# Shaping a nanobody against an archease domain

The target, a bacterial archease domain-containing protein: MRYRFLEDIAIADVAFEAEGKTLTELFLNAALALTNTMAKDLNSVEQKVVKNIQLEADNAETLLYGFLQELVFYKDAELLLFSRYDIDIREEKGKWRIQANIHGEELNQEKHQLVADVKAVSLHNFKVLKTAEGWRAEVILDV

The starting nanobody, numbered sequentially along its chain: DVQLQASGGGSVQAGGSLRLSCVASQNILNFKYMGWYRQVPGSQRERVALINRLYTAYAGSVEGRFTISRDNAKNSIYLQMNNLKPEDSAVYYCRASGDSDYWGQGTQVTVSS

Modelled complex:
């Protein structure tokens, strides 16, 4: 896994940095970090249901922000956590689009060892940067 | 008090198009987001499309056939629905979310095979 939690952020927030050689890999690792914020054991989340996410934004940074917010939406609206992400990212005519199939199940306190509730993805210090090795993101979650 | 007025529903044959409109009684920039939901009898409302200042999002079932847009000067959002299928038949509701959630009255869309 190519993410790490950052410990120099305020107590009420969780921060992580994610990486990927491609945007698809970056988005996958950021989604896993968001799920691992809430579920101590990522491997406990079974793939019983699937949701399809389609987003459009003006750049890759805003696209990642929206994608992570959709994971929070499904957790709040349908009580779902996800463990598999089949992601396709494309740029067409100056727009960035993601289509993803996300697989998971209804959250369960004891099964998933829930340790936090992500209320929102913060726009504060939200960054997606292209690097020599690929892509990096810095994300703050409101818990 | 916020009022949302949805219109533009009707009957079309499969493959046809419709454009839904939703006019808000106040400045739509004051909402966190707006969107379209749909409901068939016996089911919960399903989010079809969302728009805010940053991005748009769509349900997988509409696969690039629908486009949400907004006109801030008219305090309106729209849903352009192309290549309609019988499974798109539903009552469509517009929603605005901010400090509270507001719903429009539904507009019926019926797609015949």
């Amino acid at each position: 896994m190519r993410y790490r939690f950052l410990e120099d952020i305020a107590i009420a927030d969780v921060a992580f940095e994610a990486e990927g050689k491609t945007l698809t890999e970056l988005f996958l690792n950021a989604a896993l970090a968001l799920t691992n914020t809430m579920a101590k054991d990522l491997n406990s989340v079974e793939q019983k249901v699937v949701k399809n996410i389609q987003l459009e934004a003006d750049n890759a940074e805003t696209l990642l922000y929206g994608f992570l917010q959709e994971l929070v939406f499904y957790k709040d609206a349908e009580l779902l956590l996800f463990s598999r992400y089949d992601i396709d990212i494309r740029e067409e005519k100056g727009k960035w689009r993601i289509q993803a199939n996300i697989h998971g199940e209804e959250l369960n306190q004891e099964k998933h060892q829930l340790v936090a509730d992500v209320k929102a993805v913060s726009l504060h210090n939200f960054k997606v940067l292209k690097t020599a090795e690929g892509w990096r993101a810095e994300v703050i979650l409101d818990v | 008090d916020v009022q949302l007025q949805a219109s533009g529903g009707g009957s079309v044959q499969a493959g046809g198009s419709l454009r839904l409109s939703c006019v808000a009684s106040q400045n739509i920039l004051n909402f966190k987001y707006m969107g379209w939901y749909r409901q068939v009898p016996g089911s919960q409302r399903e989010r079809v499309a969302l728009i805010n200042r940053l991005y748009t999002a769509y349900a997988g079932s509409v696969e690039g056939r629908f486009t949400i847009s907004r006109d801030n000067a008219k305090n309106s959002i729209y849903l352009q629905m192309n290549n309609l299928k019988p499974e798109d038949s539903a009552v469509y509701y517009c929603r605005a979310s901010g400090d509270s959630d507001y719903w429009g009255q539904g507009t019926q869309v019926t797609v015949s095979s």

The site on the target spans a strand (including Gln54 to Ala57), a helix (Thr62 to Phe73) and the loop residue Leu123. The nanobody meets it mainly through CDR2, while its framework Arg47 forms a salt bridge with the target's Glu70 and rests against Phe73.

Every structure and binding outcome here is computed, not measured. Each step alters the running best, initially the starting nanobody, and only improvements are carried forward.

## Step 1

Does glutamate in place of Leu54 improve binding?

Prediction: No, a regression. This CDR2 leucine lies against the target's Tyr65 and Leu123, and the variant has no reliable pose. Burying a charge against that greasy patch is probably costly.

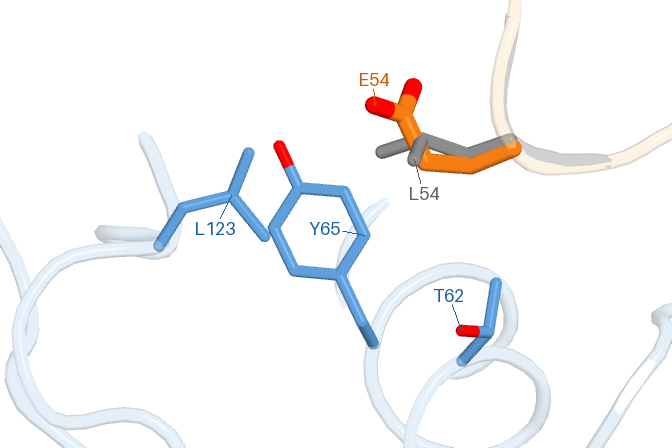
Glutamate in place of Leu54 beside the target's Thr62, Tyr65 and Leu123, with the old side chain gray, the new one orange and target residues blue. Each close-up shows one of several predicted models, with close polar atoms joined by dashes; the description keeps to bonds found in a majority of the models.

## Step 2

What follows from tyrosine in place of Thr56 and histidine in place of Tyr58?

Prediction: Reduced binding. These CDR2 positions make backbone hydrogen bonds to the target's Glu56 and Gln54 respectively, like paired strands. The docking becomes uncertain, and either substitution could be responsible.

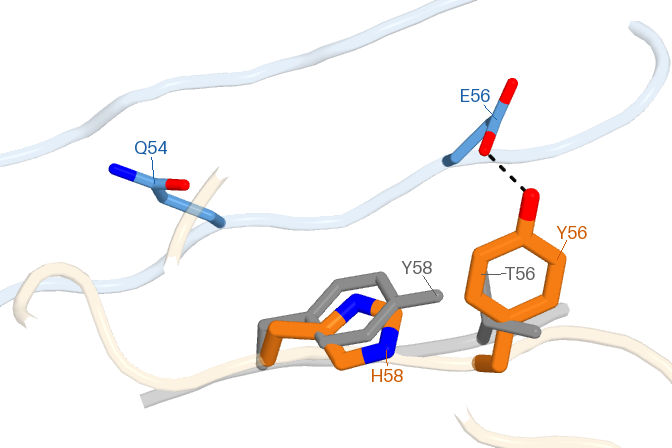
Tyrosine at 56 and histidine at 58, with the target's Gln54 and Glu56.

## Step 3

With valine in place of both Leu54 and Ala59, is binding tightened or loosened?

Prediction: Loosened, by the look of it. No convincing complex emerges. The shorter valine may fall short of the target's Tyr65 and Leu123, though Ala59, which only grazes the target's Gln54, changes too.

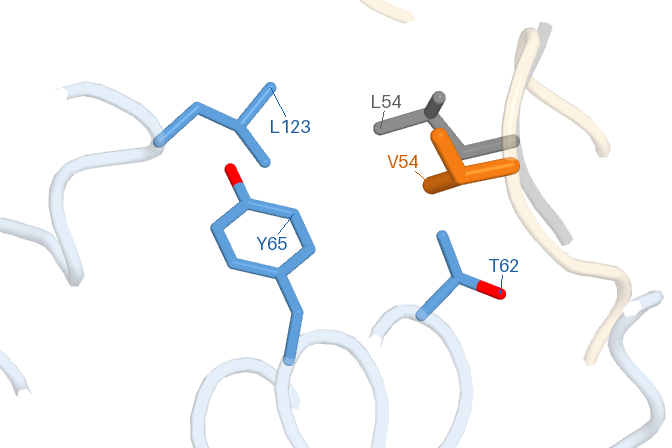
Valine in place of Leu54, near the target's Thr62, Tyr65 and Leu123.

## Step 4

What is the net effect of phenylalanine in place of Tyr55 and valine in place of Ala59?

Prediction: A net loss in binding. Tyr55, in CDR2, bridges the target's strand and helix, touching Leu55, Tyr65 and Gly66. Phenylalanine keeps the ring, yet the pose becomes doubtful. The missing hydroxyl may matter, or the recurring Val59.

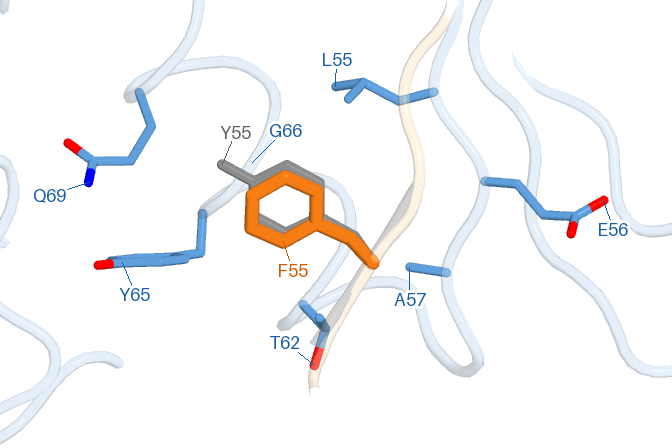
Phenylalanine in place of Tyr55, laid onto the earlier pose among the target's Leu55, Tyr65, Gly66 and Gln69.

## Step 5

Do tyrosine in place of Thr56 and threonine in place of Tyr58 improve binding?

Prediction: No, a regression. Threonine generally suits strands, but the pairing with the target's Gln54 and Glu56 can no longer be placed with confidence. Tyr56 is the feature shared with step 2.

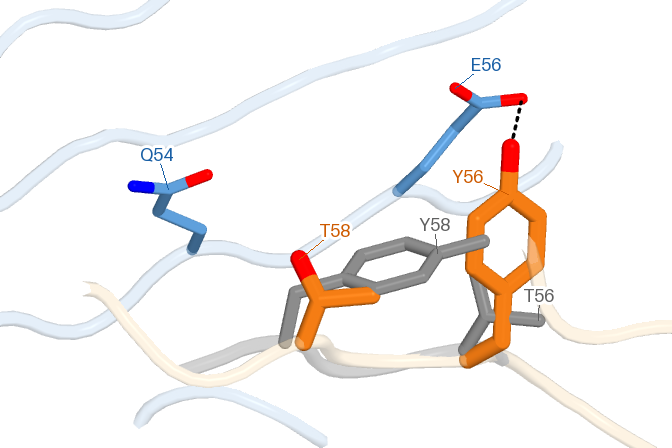
Tyrosine at 56 and threonine at 58, with the target's Gln54 and Glu56.

## Step 6

What does tyrosine in place of Thr56 do alone?

Prediction: Reduced binding. This substitution suffices to unsettle the pose, so steps 2 and 5 say little about position 58. Thr56 bonds to the target's Glu56 through its backbone, but a bulky ring may hinder that close approach.

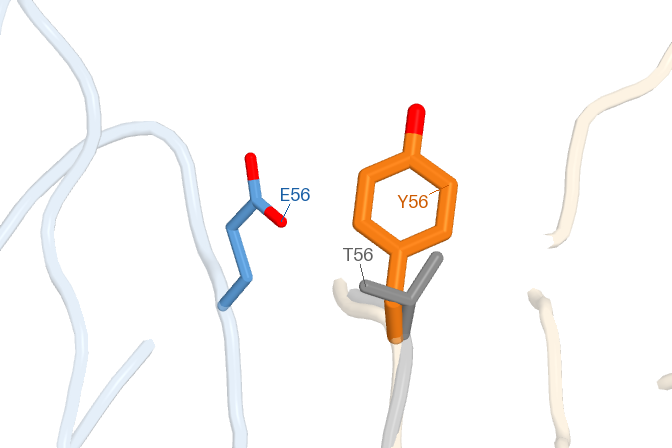
Tyrosine in place of Thr56, beside the target's Glu56.

## Step 7

With arginine in place of Tyr55 and lysine in place of Tyr58, is binding tightened or loosened?

Prediction: Loosened, it appears, with no dependable pose. Flexible, charged chains replace both the ring on the target's Leu55, Tyr65 and Gly66 and the residue paired with Gln54. Arginine plausibly suits that uncharged surface poorly, though its share is unknown.

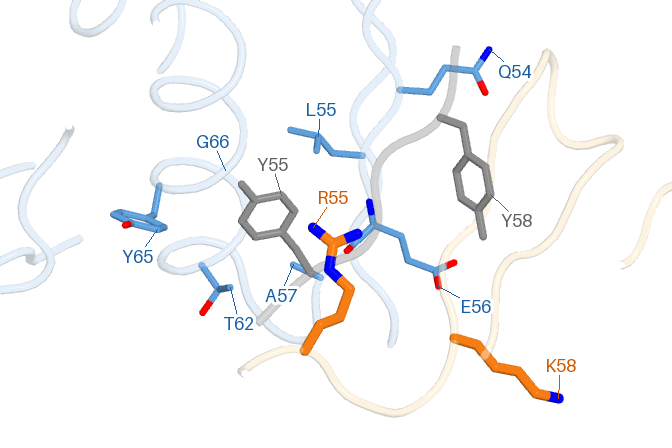
Arginine at 55 and lysine at 58, laid onto the earlier pose by the target's Gln54, Leu55, Tyr65 and Gly66.

## Step 8

What is the net effect of asparagine in place of Ala57 and threonine in place of Tyr58?

Prediction: A net loss. The nanobody's Ala57 sits against the target's Leu55, next to the backbone bond from position 58. The variant finds no settled position, perhaps because a larger, polar side chain fits badly against leucine; threonine may also contribute.

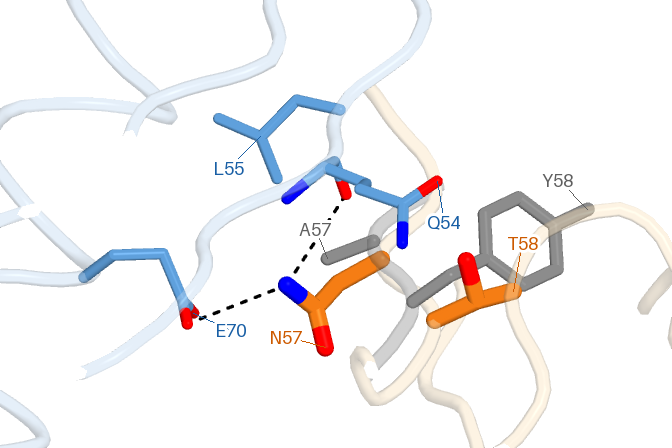
Asparagine at 57 and threonine at 58, with the target's Gln54, Leu55 and Glu70.

## Step 9

Do tyrosine in place of Leu54 and valine in place of Tyr58 improve binding?

Prediction: Yes, an improvement. Tyr54 touches the target's Thr62 and Leu123, where leucine touched Tyr65 and Leu123. Val58 keeps the backbone bond to the target's Gln54 and now also leans on that residue, while the nanobody's Ala57 loses contact with the target's Leu55. A broad ring and a strand-favoring valine could each help. The pair enters the running best.

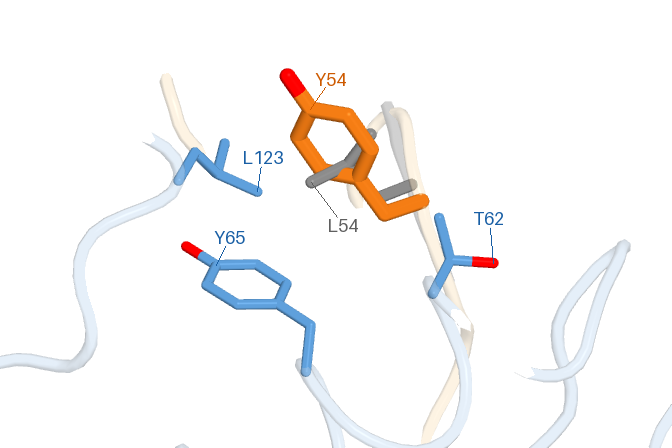
Tyrosine in place of Leu54, with the target's Thr62, Tyr65 and Leu123.

## Step 10

What follows from asparagine in place of Tyr54 and threonine in place of Tyr55?

Prediction: Greatly reduced binding, and no credible pose. Together the rings cover the target's Leu55, Ala57, Thr62, Tyr65, Gly66 and Leu123. Small polar side chains probably leave much of this surface bare.

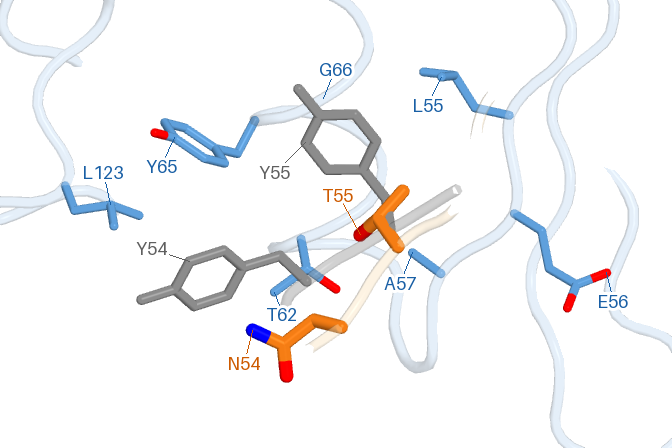
Asparagine at 54 and threonine at 55, laid onto the earlier pose near the target's Leu55, Thr62, Tyr65 and Leu123.

## Step 11

With leucine in place of Tyr54 and arginine in place of Ser100, is binding tightened or loosened?

Prediction: Loosened, by the look of it. The complex persists, with leucine touching the target's Tyr65 as well as Thr62 and Leu123. Position 100, in CDR3, makes no lasting contact either way. This hints that tyrosine fills the patch better, but an indirect effect of arginine remains possible.

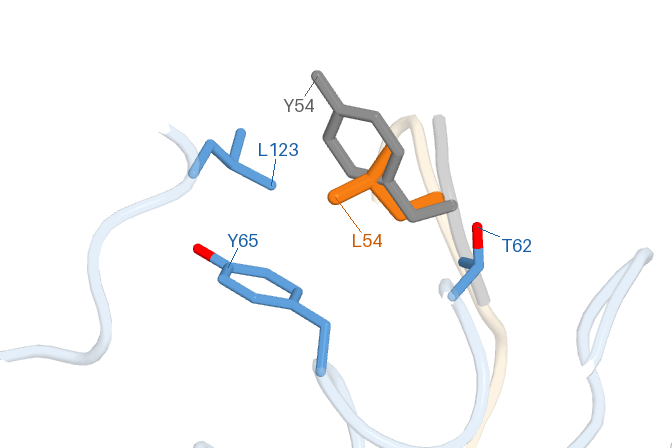
Leucine in place of Tyr54, with the target's Thr62, Tyr65 and Leu123.

## Step 12

What is the net effect of leucine in place of Tyr55 and tyrosine in place of Thr56?

Prediction: A large net loss, leaving the docking unresolved. Leucine may not reproduce a flat ring's fit over the target's Gly66, but Tyr56, opposite the target's Glu56, was already unfavorable alone.

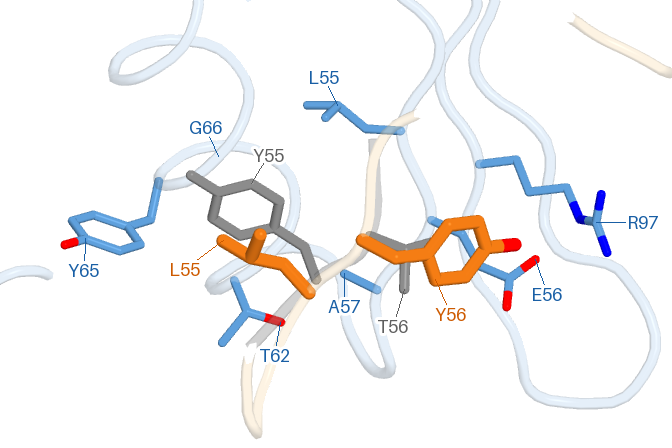
Leucine at 55 and tyrosine at 56, laid onto the earlier pose by the target's Leu55, Glu56, Tyr65 and Gly66.

## Step 13

Does histidine in place of Tyr54 improve binding?

Prediction: No, a large regression. The packing on the target's Thr62 and Leu123 gives way to an uncertain pose. Histidine is aromatic but smaller and more polar. Since leucine does hold a pose, hydrophobic bulk seems to matter more than a ring as such.

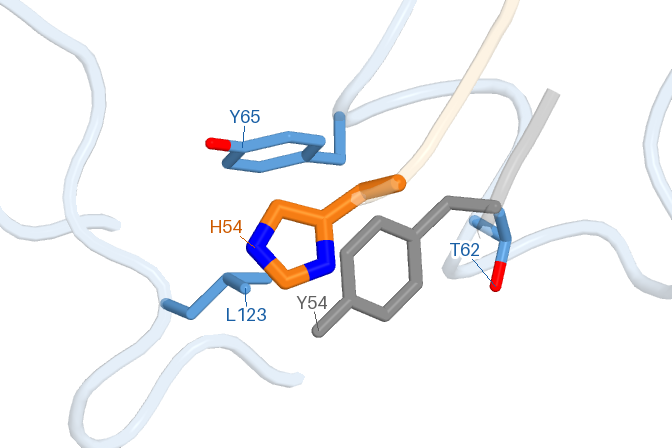
Histidine in place of Tyr54, near the target's Thr62, Tyr65 and Leu123.

## Step 14

What follows from aspartate in place of Asn30 and proline in place of Arg53?

Prediction: Enhanced binding. Neither position 30 in CDR1 nor 53 in CDR2 steadily touches the target, before or after, so their contacts offer no explanation. Proline might stiffen the loop carrying Tyr54 and Tyr55, but its effect is not isolated. Both join the running best.

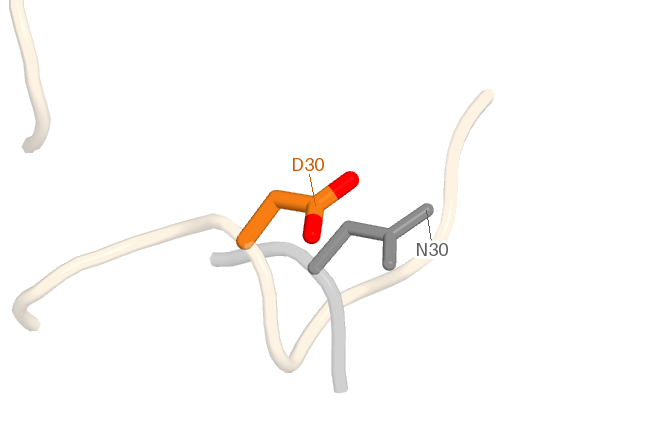
Aspartate in place of Asn30, with no target residue close enough to draw.

## Step 15

With tyrosine in place of Leu50, is binding tightened or loosened?

Prediction: Greatly loosened, it appears. Leu50, in CDR2, has no stable target contact, whereas tyrosine presses on the target's Glu70 and hydrogen bonds to it. Meanwhile Tyr54 loses the contact with the target's Tyr65 that it makes in the running best. The added bulk may shift the loop, costing more than the new bond returns.

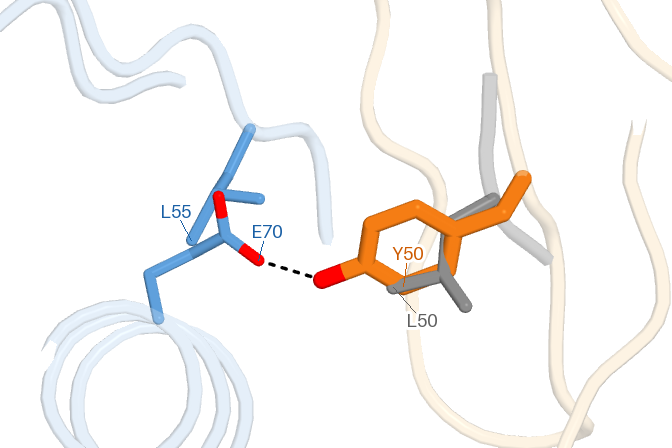
Tyrosine in place of Leu50, with the target's Leu55 and Glu70.

## Step 16

What is the net effect of valine in place of Leu50 and leucine in place of Tyr55?

Prediction: A large net loss, without a trustworthy pose. Removing the ring from the target's Leu55, Ala57, Tyr65 and Gly66 is the likelier cause, although Leu50 could be supporting CDR2 without touching the target.

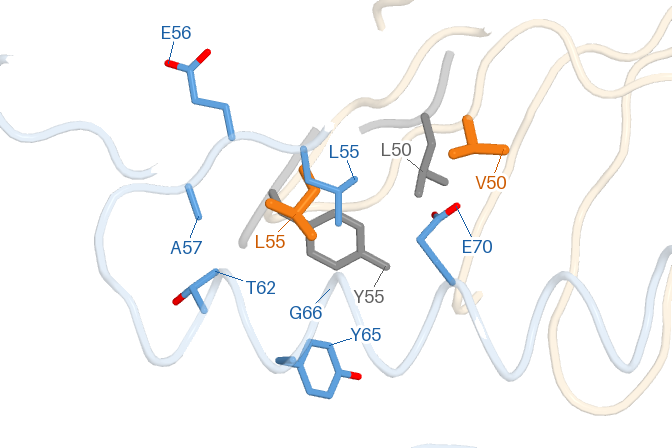
Valine at 50 and leucine at 55, near the target's Leu55, Tyr65, Gly66 and Glu70.

## Step 17

Does aspartate in place of Tyr33 improve binding?

Prediction: Yes, an improvement. This CDR1 position lies near the target's Tyr65 and Gln69, but neither side chain makes a persistent contact, so the gain has no direct explanation. The substitution is kept.

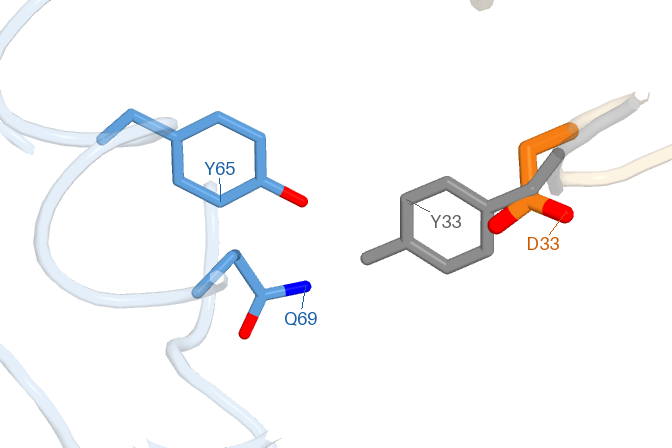
Aspartate in place of Tyr33, near the target's Tyr65 and Gln69.

## What the target wants

The best design overall: DVQLQASGGGSVQAGGSLRLSCVASQNILDFKDMGWYRQVPGSQRERVALINPYYTAVAGSVEGRFTISRDNAKNSIYLQMNNLKPEDSAVYYCRASGDSDYWGQGTQVTVSS

It carries Asp30, Asp33, Pro53, Tyr54 and Val58, and is predicted to bind far better than the start, with a confidently modelled interface.

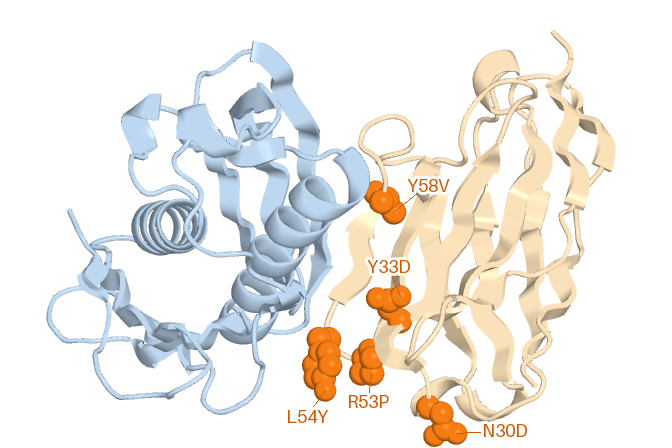
The final complex, with the target pale blue, the nanobody pale orange and the changed side chains as orange spheres.

The predictions favor a large, mostly hydrophobic side chain at nanobody position 54, preferably tyrosine, over the target's Thr62, Tyr65 and Leu123. They favor keeping Tyr55 across the target's Leu55, Ala57, Tyr65 and Gly66, although it was never replaced alone. Compact, β-branched Thr56 and Val58 pair backbone to backbone with the target's Glu56 and Gln54. From the framework, Arg47 supplies a positive charge for the target's Glu70 and lies on Phe73, while Glu63 rests on the target's Gln54.

Outside the contact surface, the predictions favor Asp33 and the combination of Asp30 with Pro53. They disfavor glutamate or histidine at 54, tyrosine at 56, and tyrosine at 50, despite its extra hydrogen bond.